Gripping this site means satisfying two kinds of chemistry at once. The target, mannose-6-phosphate isomerase from Enterococcus faecium (possibly just one domain of it), offers a strand surface with greasy patches, edged by acidic and basic side chains. A binder needs apolar groups for the first and well-placed charges for the second. The binder here is a nanobody, and each design below is tested against the best one so far, the working design. Structures and verdicts alike are computed, not measured: every call on binding is a prediction that rests on a score from a modelled interface.

Target sequence: MKARADLRRKPRHVKYFPGCSRELLCRCKYFETERICVNKGFSFSVLESSFQVLMCTEGIGGIETPTLTKVLRFNKGDTIFIPAGMGRCHIIGDATLLKIRC

Starting nanobody: QVQLVESGGGLVQAGASLRLSCAASGSSDDFLFYIMGWYRQAPGKQRELVAAIDVGYGTTNYADSVKGRFTISRDRAKNMVYLQMNSLKPEDTAVYYCNFKSRLIDSDENSWGQGTQVTVSS

Folding the sequences together gives this model.
Amino acid sequence: MKARADLRRKPRHVKYFPGCSRELLCRCKYFETERICVNKGFSFSVLESSFQVLMCTEGIGGIETPTLTKVLRFNKGDTIFIPAGMGRCHIIGDATLLKIRC
Amino acid sequence: QVQLVESGGGLVQAGASLRLSCAASGSSDDFLFYIMGWYRQAPGKQRELVAAIDVGYGTTNYADSVKGRFTISRDRAKNMVYLQMNSLKPEDTAVYYCNFKSRLIDSDENSWGQGTQVTVSS
């Protein structure tokens, strides 16, 4: 019988960037999930093809979008929905996020 | 409401160094989302930006007249911001003010200290 622990022993492929690290957790036909550990900042684009969702699992951060002139704070337990076509977004803080897109 | 207290000013000769400190007190745990800065005002002149740090991004901005001579830094744990002023010139003579400004959408905080005098003699 295949144990549940074997499924959780896949090698982690963490990519390191200035101010964050990123790890692809799941990619299937319908969506992609990344874990992003932010220790300074991280930028990404939300294009017309898909909305994106951020879920904060640890820590505190803030998000800037092209439509906001100030930072929207988030902390552990918060979920932020970003509509398709929002454009360039910036995350600052010290937080762990799950980023989901289709 | 955040209260700011500057220290480290004084009278020095041209070419000397000073380090200004700004201590924040009051109930705020979220200085991560602040722009912290130093401004100065010489007699008969308008208050001008000297140096600022965006705490979240860690980026700094300096007036052209002080680039290469002044350095802004912070201690996140103590909610302190510093201005190291090297190679001081008589034209640096002014009252120096600390400023903490919130970047949060749900805050209008923009706090100023009472200022500390810096005088540079020739």

Numbering runs sequentially along each chain, so it won't match antibody schemes. On the target, I60, V71 and I92 supply much of the greasy surface, while E64, K70 and R73 supply charge. In the starting model, binder F33 covers the apolar part, Y57 and R103 reach E64, D30 pairs with R73, and L104, I105 and D108 work along the K70 to R73 stretch.

### Design 1: D30->Y, F33->N

Both changes sit in CDR1. D30 forms a salt bridge with target R73, and F33 rests against I60, G61, G62, V71, R73 and I92.

Engagement of the target by the D30->Y, F33->N variant is predicted to wane severely, so the working design stays as it was. The model can't place either new side chain reliably. Polar asparagine is probably a poor stand-in for phenylalanine on this greasy surface, though the pair can't be separated here.

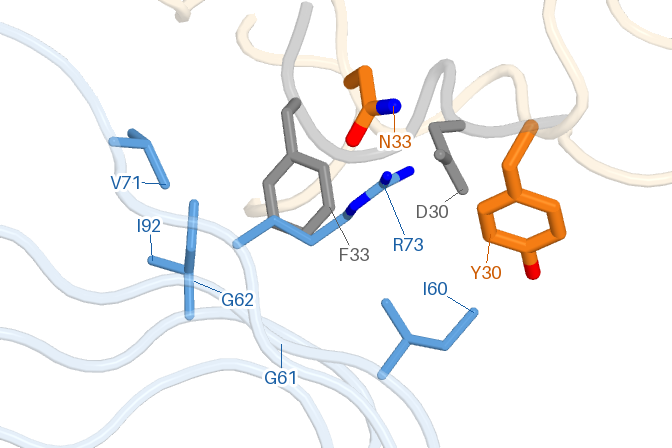
Close-up of D30->Y and F33->N laid onto the earlier pose, with the old side chains gray, the new ones orange and target residues including I60, V71, R73 and I92 blue. These views use one predicted model apiece and draw its polar contacts as dashes; the discussion ignores those that don't recur across predictions.

### Design 2: F33->N, I105->L

F33 has the broad apolar contact just described. I105, in CDR3, touches target K70, V71 and L72, and its backbone hydrogen-bonds with the backbone of V71.

Computationally, the binder carrying F33->N and I105->L binds far less favorably than the working design, which is kept. No trustworthy placement emerges for either residue. Leucine is close to isoleucine in size and greasiness, so the asparagine looks the likelier problem, but that is an inference.

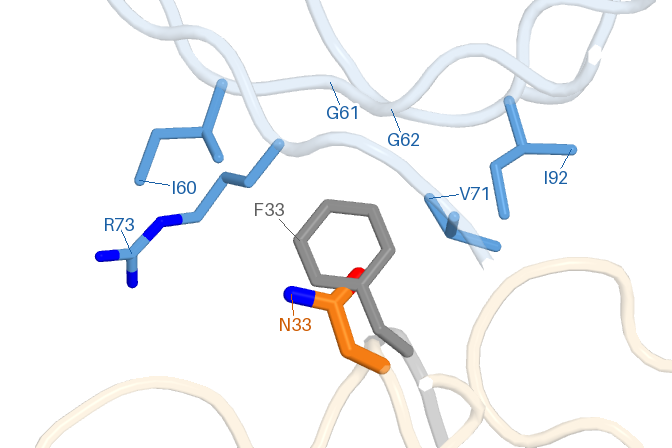
Close-up of F33->N laid onto the earlier pose, near target I60, G61, V71, R73 and I92.

### Design 3: D30->E, Y57->R, L104->F, I105->T

This one spans all three CDRs. D30 pairs with R73; Y57, in CDR2, hydrogen-bonds to E64 and touches H90 and I92; L104 contacts V71 and R73; I105 covers K70, V71 and L72.

For this four-change set, the predicted standing is far below the working design, which remains in place. The new contacts can't be read from the model. Threonine is smaller and more polar than isoleucine, which may cost apolar contact at 105, but four simultaneous changes leave the blame undivided.

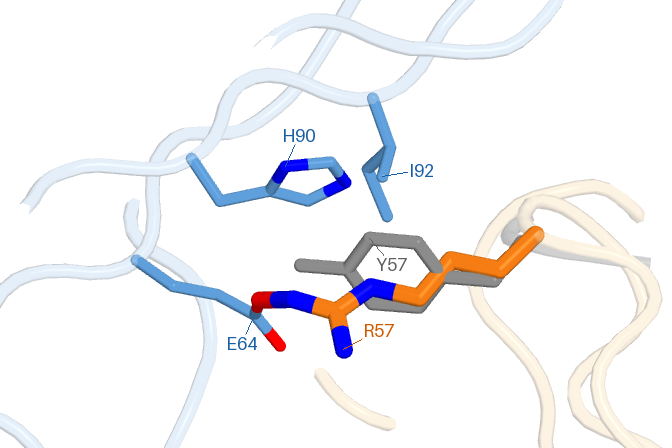
Close-up of Y57->R near target E64, H90 and I92.

### Design 4: S28->T, Y57->H

S28, in CDR1, has no lasting contact with the target. Y57 hydrogen-bonds to E64 and lies against E64, H90 and I92.

Engagement of the target by the S28->T, Y57->H variant is predicted to intensify, and both changes join the working design. T28 still makes no steady contact. H57 keeps the hydrogen bond to E64 and the I92 contact but gives up the packing against E64 and H90. The listed contacts don't explain the gain, and neither change can claim it alone.

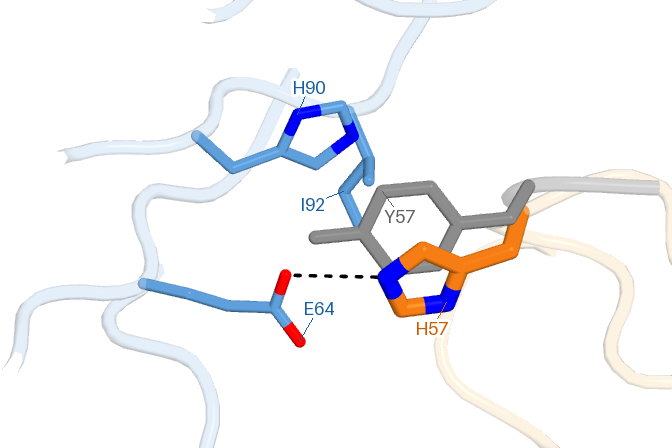
Close-up of Y57->H near target E64, H90 and I92.

### Design 5: F33->N

Here the CDR1 change stands alone. In the working design, F33 touches target I60, G61, V71, R73 and I92.

Computationally, the F33->N binder binds far less favorably than the working design, so F33 stays. N33 has no dependable modelled position. With nothing else altered, the loss belongs to this swap, probably because a polar amide replaces a large apolar ring.

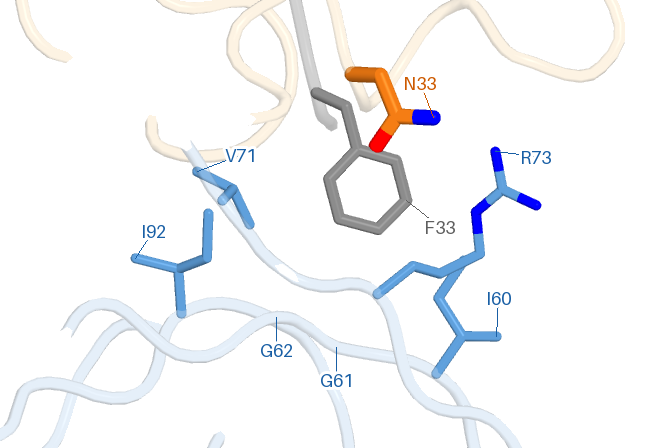
Close-up of F33->N laid onto the earlier pose, near target I60, G61, V71, R73 and I92.

### Design 6: D30->Y, F33->V, Y34->A, I105->L

In the current model, neither D30 nor Y34 holds a steady target contact; D29 is the residue pairing with R73. F33 covers the greasy surface, and I105 sits over K70, V71 and L72.

The predicted standing of this set is better than the working design, and all four changes are kept. Y30 now contacts I60, G61 and R73, and its side chain hydrogen-bonds to the backbone of F74. V33 retains only V71, A34 touches nothing steadily, and L105 keeps K70 and the backbone bond to V71. Elsewhere, R76 reaches N39 and K40, the L104 backbone bonds to K70, and the D29 salt bridge disappears. Tyrosine's mix of ring and hydroxyl may suit its new spot, but the gain belongs to the set.

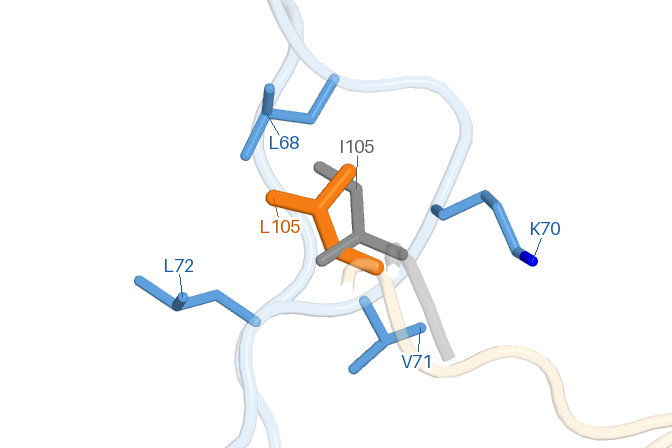
Close-up of I105->L near target K70, V71 and L72.

### Design 7: L32->M

L32 is in CDR1 and touches target G93.

Engagement of the target by the L32->M variant is predicted to intensify, and M32 is carried forward. It contacts I60 and I92 as well as G93, while R76 loses its hydrogen bond to the N39 backbone. Methionine's long, flexible, apolar side chain probably helps it reach both isoleucines.

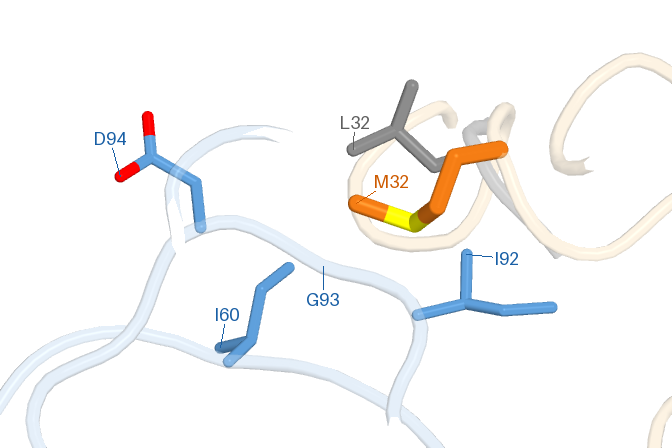
Close-up of L32->M near target I60, I92 and G93.

### Design 8: L105->T, D106->N

Both residues are in CDR3. L105 touches K70 and shares a backbone hydrogen bond with V71; D106 forms a salt bridge with R73.

Computationally, the binder carrying L105->T and D106->N binds far less favorably than the working design, which is unchanged. Neither new residue is placed with confidence. Asparagine has no negative charge to offer R73, a plausible part of the loss, though threonine arrives alongside it.

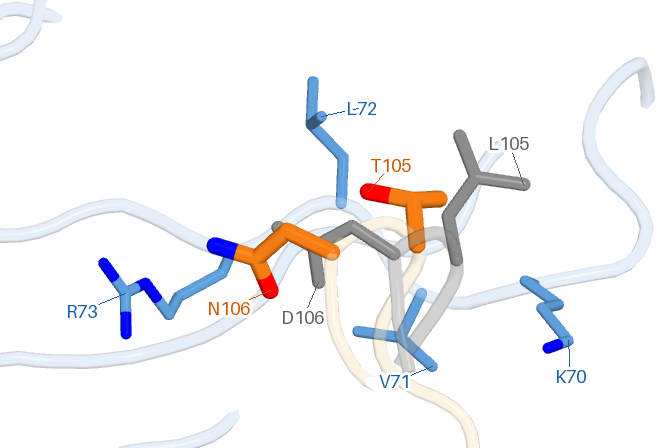
Close-up of L105->T and D106->N near target K70, V71, L72 and R73.

### Design 9: V33->Y, R103->T, L104->Q, D106->P

V33 touches V71. R103 forms a salt bridge with E64 and also meets V71 through packing and a backbone bond. L104 contacts R73 and bonds to K70 through its backbone, and D106 pairs with R73.

This set's predicted standing is far below the working design, so none of it is kept. The model gives no usable contacts for the new residues. Two salt-bridging side chains vanish together, which probably hurts, but the individual costs stay hidden.

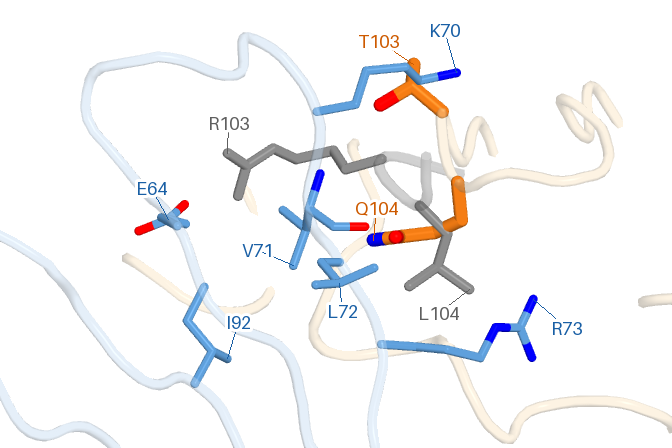
Close-up of R103->T and L104->Q laid onto the earlier pose, near target E64, K70, V71 and R73.

### Design 10: V33->W, H57->N, L104->Q, L105->W

V33 touches V71; H57 hydrogen-bonds to E64 and now also lies against E64, H90 and I92; L104 meets R73 and K70; L105 meets K70 and V71.

Engagement of the target by this four-change variant is predicted to wane severely, and the working design stands. The new side chains have no reliable positions. Two bulky tryptophans may be hard to fit where smaller residues sit, but the set can't be untangled.

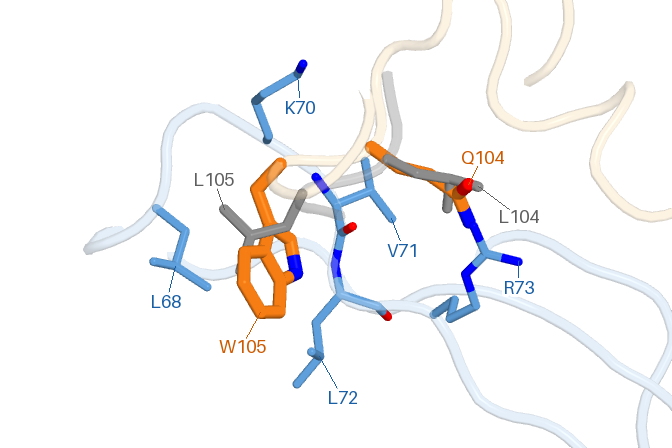
Close-up of L104->Q and L105->W laid onto the earlier pose, near target K70, V71, L72 and R73.

### Design 11: D29->Y, Y30->F, L105->Y, D106->M

D29 only grazes I60. Y30 contacts I60, G61 and R73 and hydrogen-bonds to the F74 backbone. L105 lies on K70, and D106 pairs with R73.

Computationally, the binder with these four changes binds far less favorably than the working design, which is retained. Its new contacts are unresolved. Phenylalanine lacks the hydroxyl and methionine lacks the charge, so two polar links are probably lost, with shares unknown.

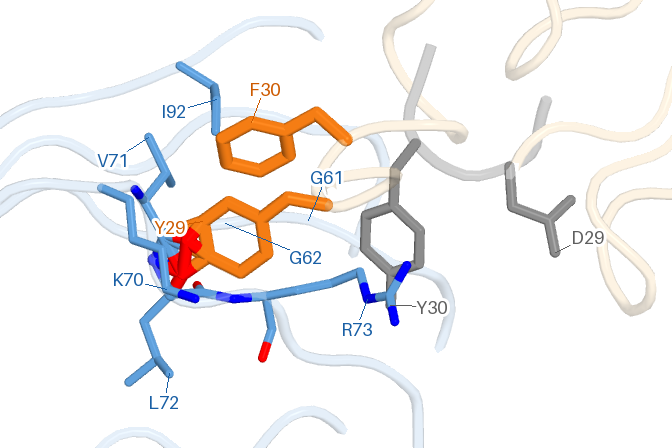
Close-up of D29->Y and Y30->F near target G61, V71, R73 and I92.

### Design 12: Y30->P, G56->H, R103->L, L104->K

Y30 has the contacts above; G56, in CDR2, just brushes I92. R103 pairs with E64, and L104 meets R73 and K70.

The predicted standing of this set is far below the working design, so it is dropped. No placement can be trusted. R103->L removes the charge facing E64, while L104->K adds a positive charge near basic K70 and R73; that electrostatic reversal is a reasonable suspect among four changes.

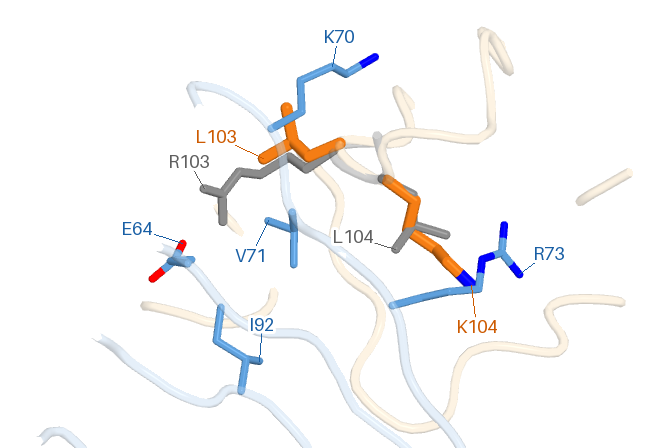
Close-up of R103->L and L104->K laid onto the earlier pose, near target E64, K70, V71 and R73.

### Design 13: R103->Q

This CDR3 change is tested alone. R103 forms a salt bridge with E64, packs against V71 and shares a backbone hydrogen bond with it.

Engagement of the target by the R103->Q variant is predicted to wane, plainly but not drastically, so R103 stays. Q103 keeps only the backbone bond to V71. Neutral glutamine can't form a salt bridge with E64, which likely accounts for much of the drop.

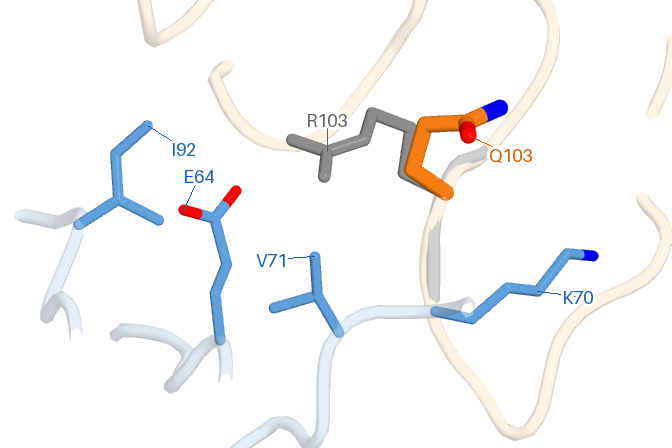
Close-up of R103->Q near target E64, K70, V71 and I92.

### Design 14: Y30->H, V33->S

Both are CDR1 positions: Y30 touches I60, G61, R73 and the F74 backbone, and V33 touches V71.

Computationally, the binder carrying Y30->H and V33->S binds far less favorably than the working design, which is kept. Neither replacement is confidently positioned. Serine is more polar than valine and so probably a weaker partner for V71, but histidine may matter as much.

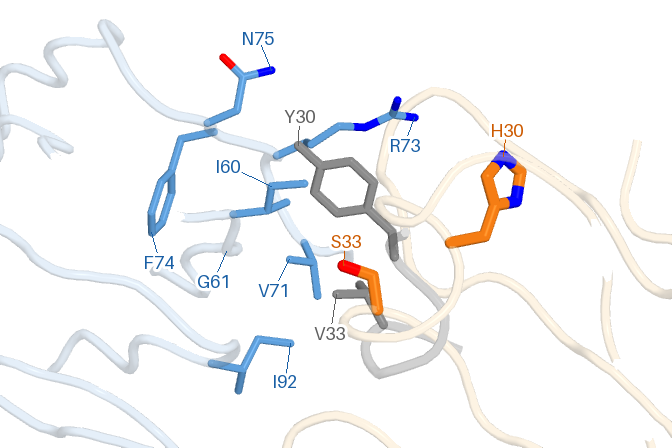
Close-up of Y30->H and V33->S near target I60, V71, R73 and F74.

### Design 15: Y30->D, H57->L

Y30 has the same role as before, and H57 hydrogen-bonds to E64 while lying against E64, H90 and I92.

The pair's predicted standing is far below the working design, so both old residues remain. The model doesn't settle the new contacts. Leucine's side chain can't hydrogen-bond to E64, and aspartate lacks tyrosine's ring; either loss could contribute.

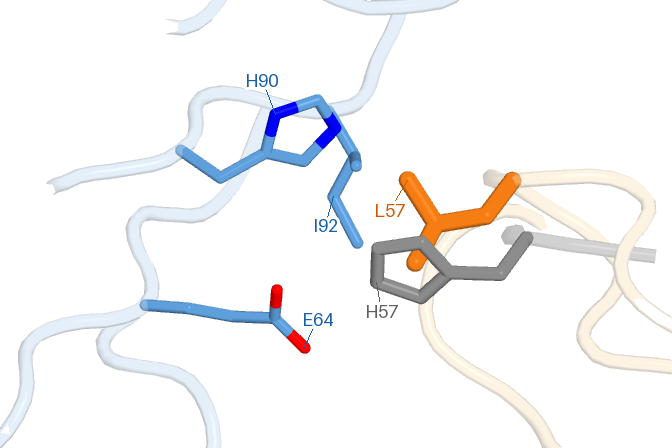
Close-up of H57->L near target E64, H90 and I92.

### Design 16: S102->A

S102, in CDR3, makes only a fleeting contact with K70.

Engagement of the target by the S102->A variant is predicted to wane severely, and S102 is kept. A102 has no dependable placement. So large a loss from so small a change isn't explained by the contacts.

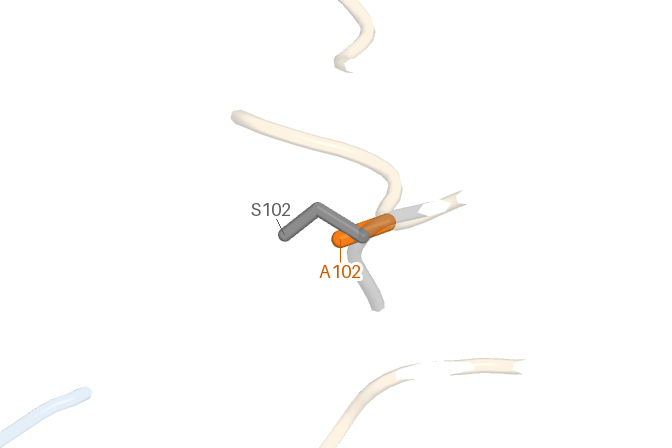
Close-up of S102->A laid onto the earlier pose, with no target residue close enough to be drawn.

### Design 17: L105->F, D106->Y

L105 touches K70 and bonds to V71 through its backbone; D106 pairs with R73.

Computationally, the binder carrying L105->F and D106->Y binds far less favorably than the working design, which holds. Neither aromatic residue is placed reliably. Tyrosine lacks aspartate's negative charge, so losing the R73 salt bridge is a likely factor, not an isolated one.

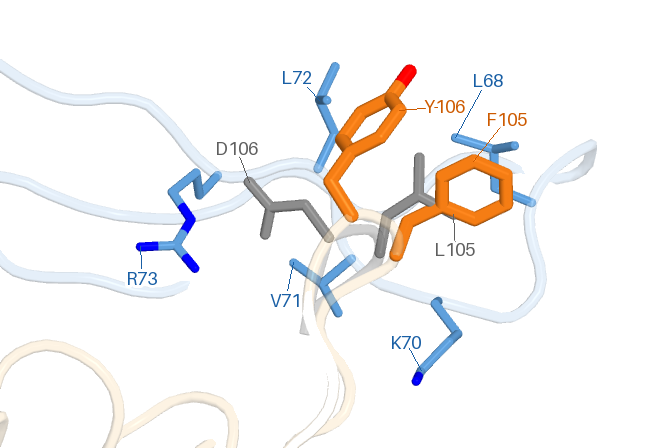
Close-up of L105->F and D106->Y laid onto the earlier pose, near target K70, V71, L72 and R73.

### Design 18: V33->A, S102->N, R103->K, L104->W

V33 touches V71, S102 grazes K70, R103 pairs with E64, and L104 meets R73 and K70.

This set's predicted standing is far below the working design, so nothing carries over. The new contacts remain undefined. Lysine keeps the positive charge at 103, so loss of charge isn't the explanation there; the contacts don't show which change does the damage.

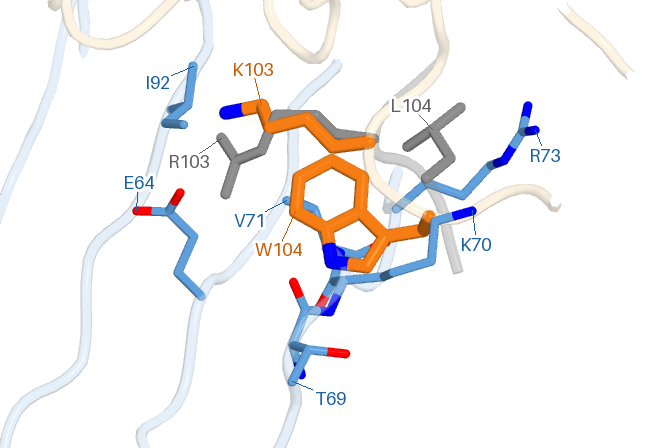
Close-up of R103->K and L104->W laid onto the earlier pose, near target E64, K70, V71 and R73.

### Design 19: D29->Y, M32->T

D29 grazes I60, and M32 contacts I60, I92 and G93.

Engagement of the target by the D29->Y, M32->T variant is predicted to wane severely, so both are rejected. This time the model shows the new contacts. Y29 takes up I60 and G61 and hydrogen-bonds to the G61 backbone, while Y30 loses I60, G61 and its F74 bond. T32 holds nothing steadily, though V33 gains I92. Y29 seems to displace Y30 rather than add to it.

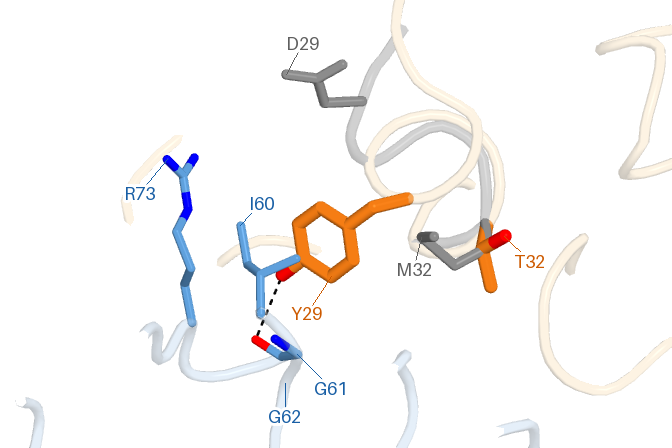
Close-up of D29->Y and M32->T, with the old binder laid onto the new pose, near target I60, G61 and R73.

### Where the working design ends up

The best design overall is the one from L32->M. It differs from the start by S28->T, D30->Y, L32->M, F33->V, Y34->A, Y57->H and I105->L, and is predicted to bind far better.

Final nanobody: QVQLVESGGGLVQAGASLRLSCAASGSTDYFMVAIMGWYRQAPGKQRELVAAIDVGHGTTNYADSVKGRFTISRDRAKNMVYLQMNSLKPEDTAVYYCNFKSRLLDSDENSWGQGTQVTVSS

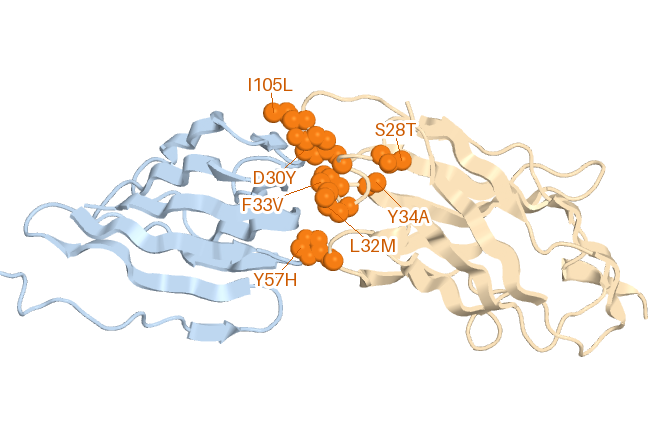
The whole final complex, with the target pale blue, the binder pale orange and the side chains that differ from the start as orange spheres.

### What this target wants from a binder

The predictions favor an apolar CDR1 face against I60, V71 and I92. M32 has the clearest support, since it was tested alone. At 33, phenylalanine and later valine both serve, while asparagine fails even alone. Y30 works in the final context, bringing a ring and a hydrogen bond to the F74 backbone; its replacements all fail, but always in company.

For charge, the predictions favor a positive residue facing E64. R103 is the best-supported choice: glutamine alone costs binding, and lysine was tried only within a losing set. A negative residue facing R73 also looks valuable, and D106 fills that role, though each replacement came with other changes. At 57, a side chain that can hydrogen-bond to E64 seems useful, with histidine the current choice.

Along K70 and V71, keep L104 and L105; polar, charged or bulky aromatic replacements appear only in losing sets, so their separate costs are unknown. Leave S102 alone too, even though its contacts don't say why. Above all, avoid polar swaps on the greasy face and the loss of charges that already have partners.